A minibinder for a tick MD-2-related lipid-recognition protein

The surface this binder covers consists of two short strands, the turn between them, the loop that follows, and a separate loop from later in the chain. It belongs to an MD-2-related lipid-recognition domain-containing protein from hard ticks (Ixodidae). The binder has 63 residues and three helices. All structures and binding outcomes here are computed, and none is measured.

Target sequence: MLRAALFILAIGSALGQIRDAVYDDCGSTAEIISVQVEPCDSDPCVMKRGTKAKIHFEMVSDQDSETAVLEATTKLFGITVPVPGIEPDMCKEVVKCPIKKGQNYKGILVAPIPTIAPAGESSLTLKVKGDKGTSVCATSKLILE

Starting binder: MWYELLVGKYGKEEADRILEKHKDEITEYVDENFVYKDEEEFYMSQFPIFNYIVELVRKDAAQ

The strands and turn span target residues K75 to P82, the following loop runs from V83 to G85, and the separate loop contributes P114 to I116. Each step makes one or two swaps in the incumbent, the best design so far, and they carry forward only if the variant outperforms it.

Step 1 makes E39R and F42Y in helix 3. Binder E39 rests on target P114 and T115 and hydrogen-bonds to T115 and the backbone of T115 and I116, while binder F42 lies against target L76, P84 and I116. The variant underperforms in silico and has no reliable placement on the target. Arginine may be unable to replace glutamate as a hydrogen-bond acceptor, or the added hydroxyl may suit a nonpolar patch poorly.

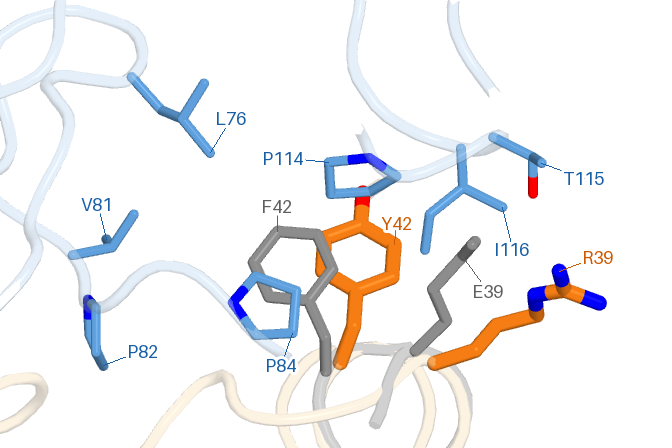
E39R and F42Y overlaid on the earlier pose near target L76, P84 and P114 to I116, with old side chains gray, new ones orange and target residues blue. Here and below, any dashes link polar atoms that lie close in one sampled model; some don't hold up in repeat predictions, and the text doesn't count them.

Step 2 makes T27D in helix 2, where the threonine grazes target I79 and T80. The swap is expected to hurt, and the binder's position becomes uncertain. In this design, a charge beside nonpolar I79 may cost more than it returns.

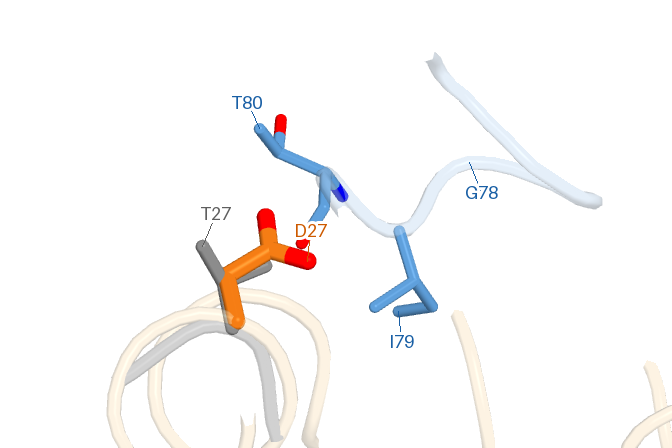
T27D overlaid on the earlier pose beside target G78, I79 and T80.

Step 3 tries D38N in the loop before helix 3, at the fringe of target P84 and G85. Predicted performance is about level, so the incumbent stays. Asparagine makes the same glancing contact, which suggests that the charge matters little here.

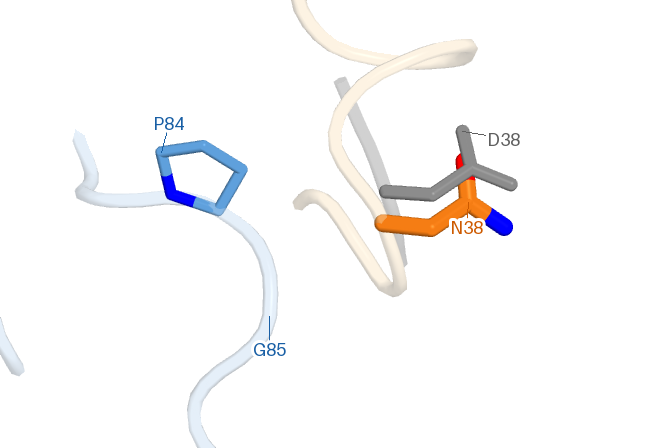
D38N beside target P84 and G85.

Step 4 combines Y3I in helix 1 with D38M. The tyrosine leans on target F77 in the turn, and the aspartate skims target P84 and G85. In silico the pair underperforms badly, with no dependable binding geometry. Losing an aromatic partner for F77 could contribute, though this step cannot apportion the blame.

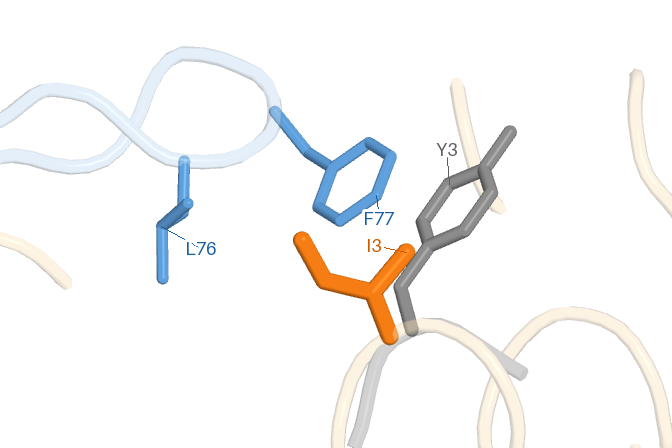
Y3I overlaid on the earlier pose near target L76 and F77.

Step 5 pairs G8A, at a helix 1 position with no lasting target contact, with T27D at the edge of target I79 and T80. Together they are expected to hurt, and the complex is poorly defined. Alanine usually favors a helix more than glycine does, but any such benefit appears too small to offset the aspartate.

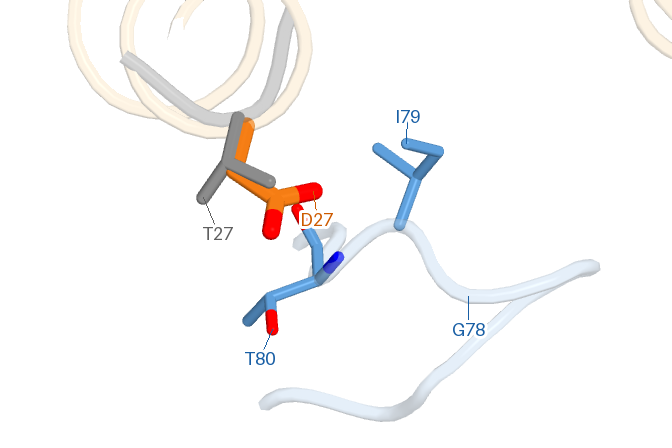
T27D superimposed on the earlier pose by target G78 to T80.

Step 6 makes Y36F and F42M. In the binder's loop, Y36 covers target P82 and P84 and shares a backbone hydrogen bond with G85; binder F42 meets target L76, P84 and I116. This variant underperforms in silico and cannot be placed with confidence. Flexible methionine may fill the space less well than a ring, but neither swap is tested alone.

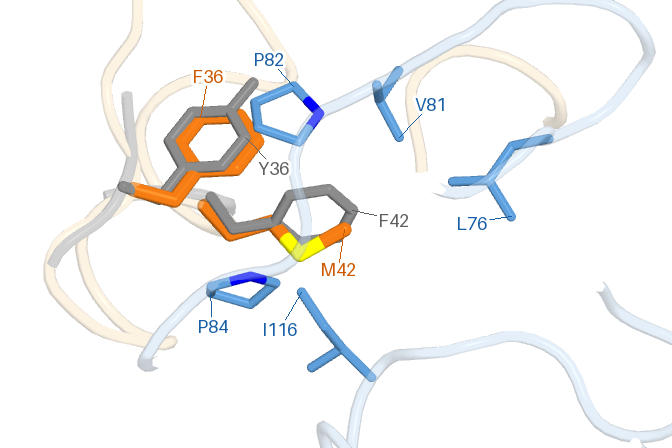
Y36F and F42M among target L76, V81, P82, P84 and I116.

Step 7 takes Y3I alone, replacing the ring that lies against target F77. It is expected to hurt, though less than in step 4. No clear bound arrangement emerges, plausibly because a short, branched side chain cannot reproduce the contact between rings.

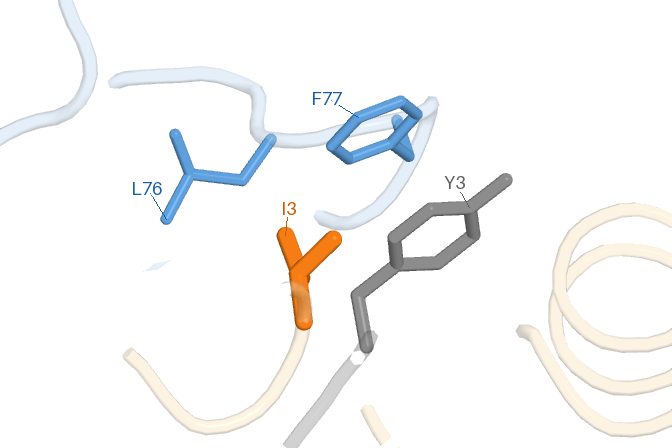
Y3I next to target L76 and F77.

Step 8 applies Y36V to the loop tyrosine over target P82 and P84. The result underperforms in silico, and its placement is unreliable. Aromatic faces sit well against proline rings, and valine is probably too small to span these two.

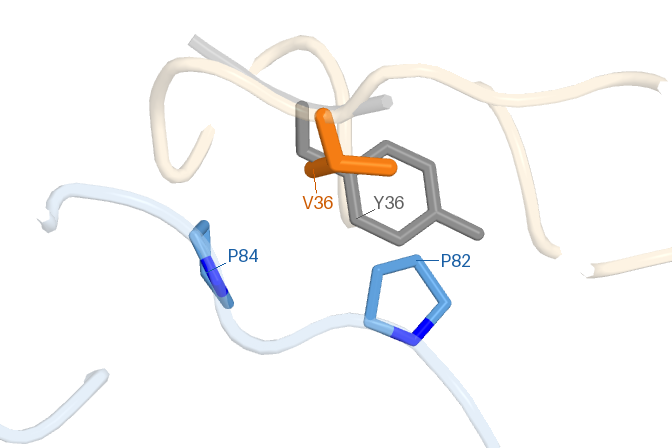
Y36V by target P82 and P84.

Step 9 joins K23E in helix 2 to D38N. The lysine contacts target G78 and I79, while the aspartate brushes target P84 and G85. The pair outperforms the starting design in silico and becomes the incumbent. Binder E23 keeps the I79 contact but leaves G78, and N38 remains peripheral. Since D38N alone makes little difference, K23E is the likelier contributor, perhaps because a negative charge suits the neighborhood of target K75, although no salt bridge is evident in this model.

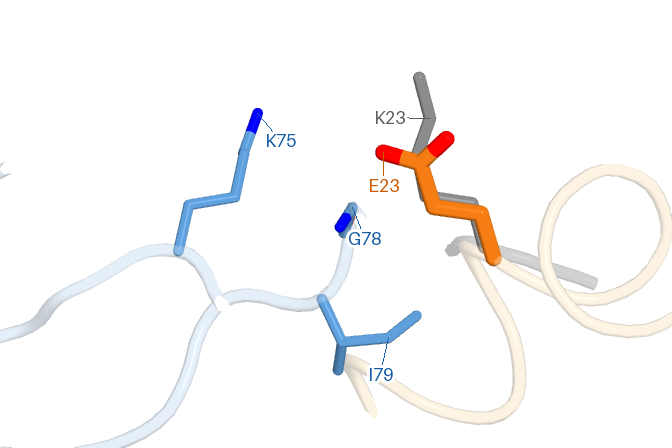
K23E near target K75, G78 and I79.

Step 10 puts T27D into this new incumbent, whose threonine still only grazes target I79 and T80. The swap is expected to hurt severely, leaving no trustworthy pose. K23E and D38N evidently do not suffice to accommodate an aspartate here.

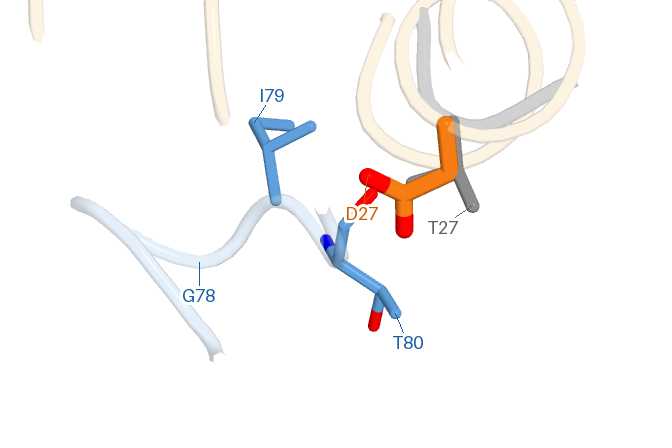
T27D laid over the earlier pose alongside target G78, I79 and T80.

Step 11 makes I26N in helix 2 and F34L in the loop. The isoleucine presses on target I79, and the phenylalanine just reaches target P82. The variant underperforms by a wide margin in silico and has no well-defined position. Putting a polar amide into a hydrocarbon contact is a plausible cause, though the lost loop ring could also matter.

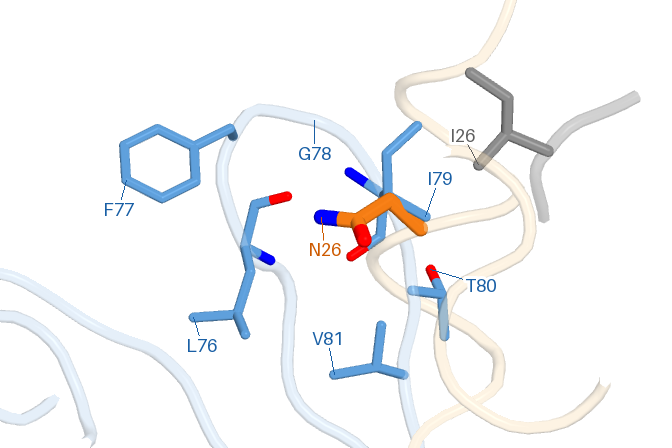
I26N overlaid on the earlier pose along target L76 to V81.

Step 12 combines W2F and Y36F. The helix 1 tryptophan touches target L76, F77 and I79, and the tyrosine lies over target P82 and P84 with its backbone bonded to G85. These swaps are expected to help, and both join K23E and D38N in the incumbent. Binder F36 preserves the tyrosine's contacts, so the hydroxyl looks dispensable. Binder F2 retains only target I79, which gains binder L19 as a partner and loses E23. The smaller ring may let the helices settle differently around I79, but the credit belongs to the pair.

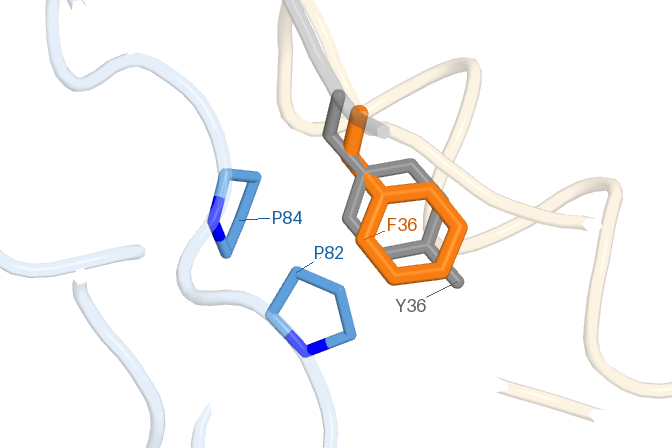
Y36F against target P82 and P84.

Step 13 makes L19R, changing the helix 2 leucine that now meets target I79. In silico it underperforms heavily, and the binder has no convincing placement. A long, charged side chain probably disrupts the nonpolar cluster around I79.

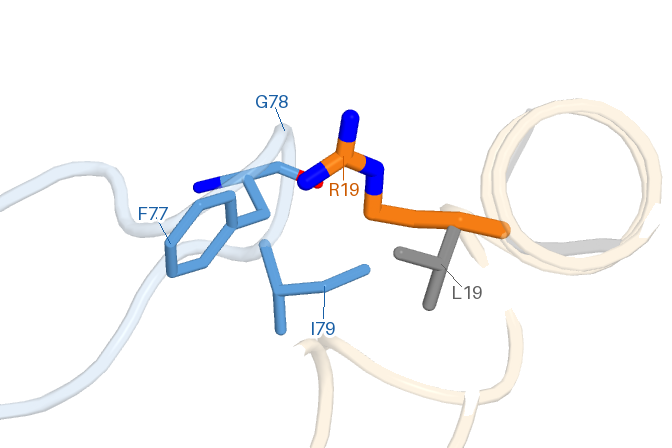
L19R superimposed on the earlier pose near target F77, G78 and I79.

Step 14 tries F36S at the residue that covers target P82 and P84 and bonds to G85. It is expected to hurt greatly, with the bound geometry left uncertain. Serine has the same backbone groups, so the loss probably reflects the missing ring, as with valine in step 8.

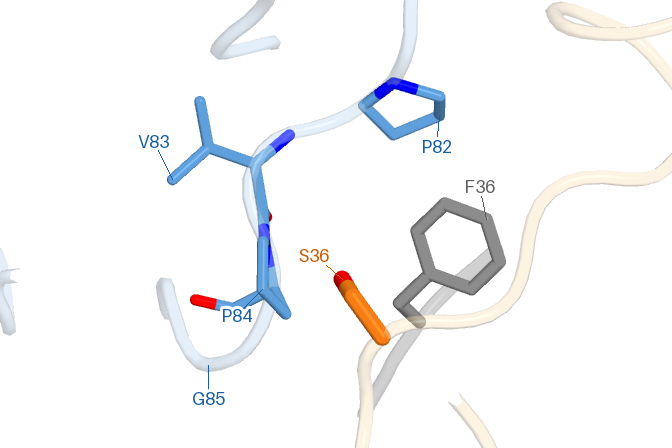
F36S overlaid on the earlier pose beside target P82 to G85.

Step 15 pairs F34G with E39M. The phenylalanine lightly touches target P82, and the glutamate hydrogen-bonds to the target loop at T115 and I116. The pair underperforms sharply in silico and yields no reliable complex. Methionine cannot reproduce those side-chain hydrogen bonds, and glycine may loosen the binder's loop; either could be responsible.

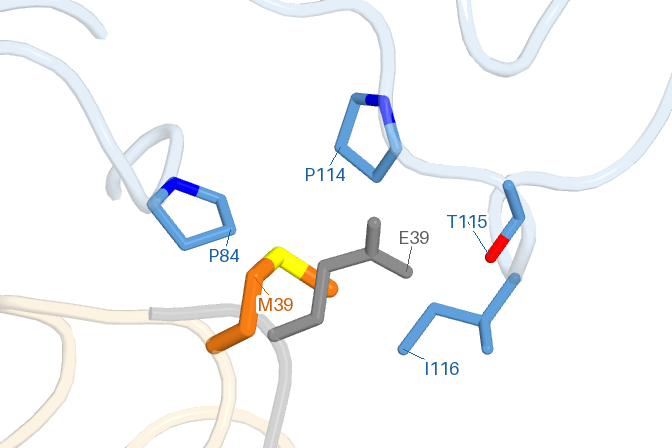
E39M near target P84, P114, T115 and I116.

Step 16 makes Y3L and N38T, replacing the tyrosine on target F77 and the asparagine at the margin of target P84 and G85. The swaps are expected to hurt substantially, and the pose is again doubtful. The result fits a preference for a ring at binder position 3, although the threonine's share is unknown.

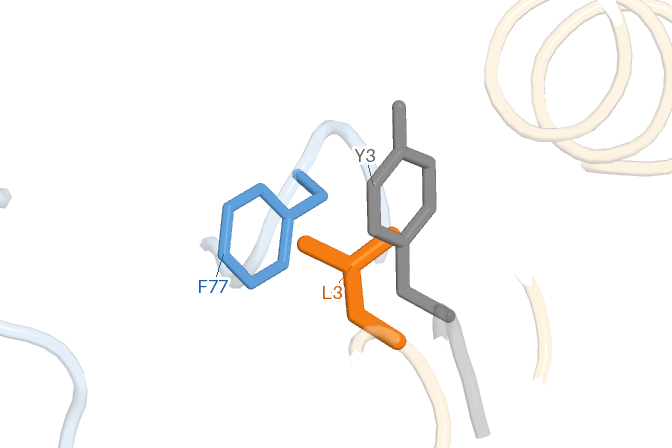
Y3L beside target F77.

Step 17 applies I26L to the isoleucine against target I79. The variant underperforms in silico. Leucine still meets I79, binder F2 gains target F77, and binder T27 now rests on target T80 and hydrogen-bonds to its backbone. These contacts do not explain the decline, and they show that added contacts need not mean a better prediction.

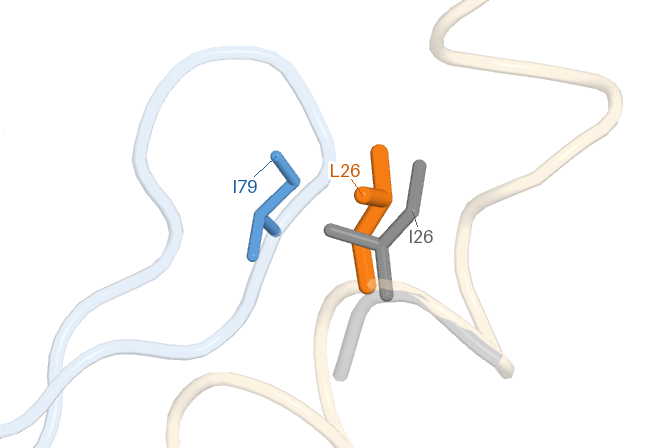
I26L against target I79.

Step 18 tries I26Y at the same contact with target I79. This swap is expected to hurt a great deal, and no credible pose remains. Tyrosine may be too bulky. Together with the leucine and asparagine variants, it suggests that the site favors isoleucine's particular shape as well as its nonpolar character.

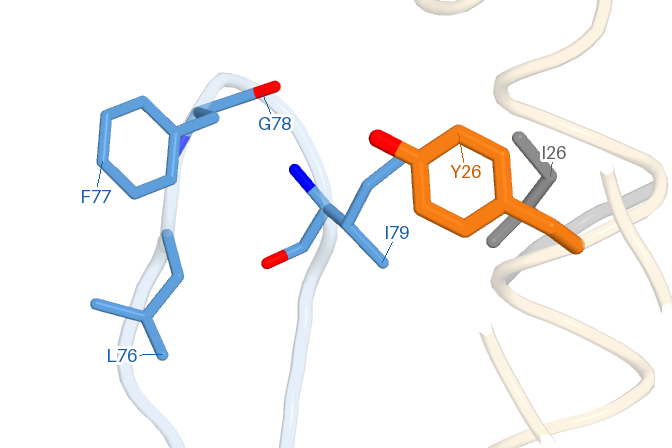
I26Y laid over the earlier pose near target L76 to I79.

Step 19 makes T27D in the incumbent from step 12, where the threonine lightly contacts target I79 and T80. The variant outperforms the incumbent in silico and replaces it. Binder D27 forms a salt bridge with target K75, lies against T80 and hydrogen-bonds to the T80 backbone. Elsewhere, binder F2 picks up target F77, and binder E39 settles against target I116. The same swap is expected to hurt in steps 2 and 10, and only W2F and Y36F distinguish this background from the latter. That pair may seat the binder so that the carboxylate reaches polar partners, repaying the cost of shedding its water.

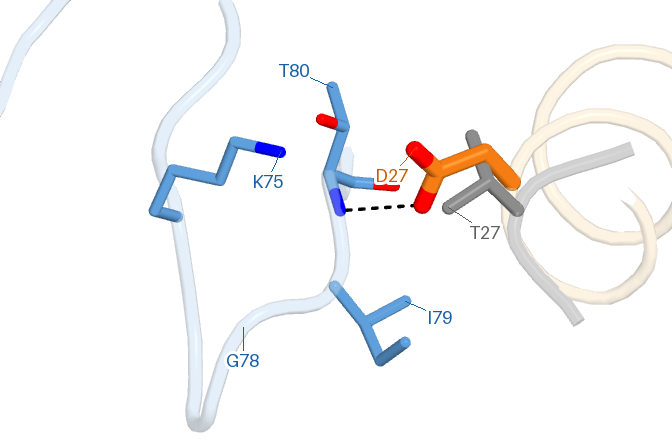
T27D with target K75, G78, I79 and T80.

The best design overall carries W2F, K23E, T27D, Y36F and D38N. It far outperforms the starting binder in silico, though its interface is predicted with only moderate confidence.

Final binder: MFYELLVGKYGKEEADRILEKHEDEIDEYVDENFVFKNEEEFYMSQFPIFNYIVELVRKDAAQ

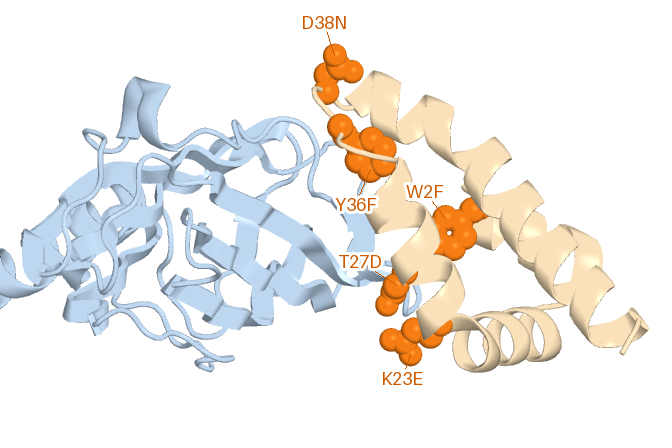
The whole final complex, with the target pale blue, the binder pale orange and side chains that differ from the start as orange spheres.

The predictions favor a binder that covers the target's turn and strands with closely fitted nonpolar side chains. Binder F2 meets target L76, F77 and I79, and Y3 adds a ring against F77. Binder L19 and I26 gather around target I79, while V30, which is never varied, covers target V81. Farther along, an aromatic ring at binder position 36 spans target P82 and P84, with its backbone bonded to G85, and binder F42 links target L76, P84 and I116.

The favored polar contacts come from acidic side chains. Binder E39 hydrogen-bonds to target T115 and I116, and in the final model binder E23 and D27 both form salt bridges with target K75. Binder position 38 accepts aspartate or asparagine. The case for E39 and F42 is less direct, since they change only in paired swaps.

The predictions argue against replacing the rings at binder positions 3 and 36 with smaller, nonaromatic groups, putting arginine at 19, or altering the isoleucine at 26. They favor aspartate at 27 only in the design that already has F2 and F36, so a charge there is best avoided unless the surrounding fit brings it within reach of target K75 and T80.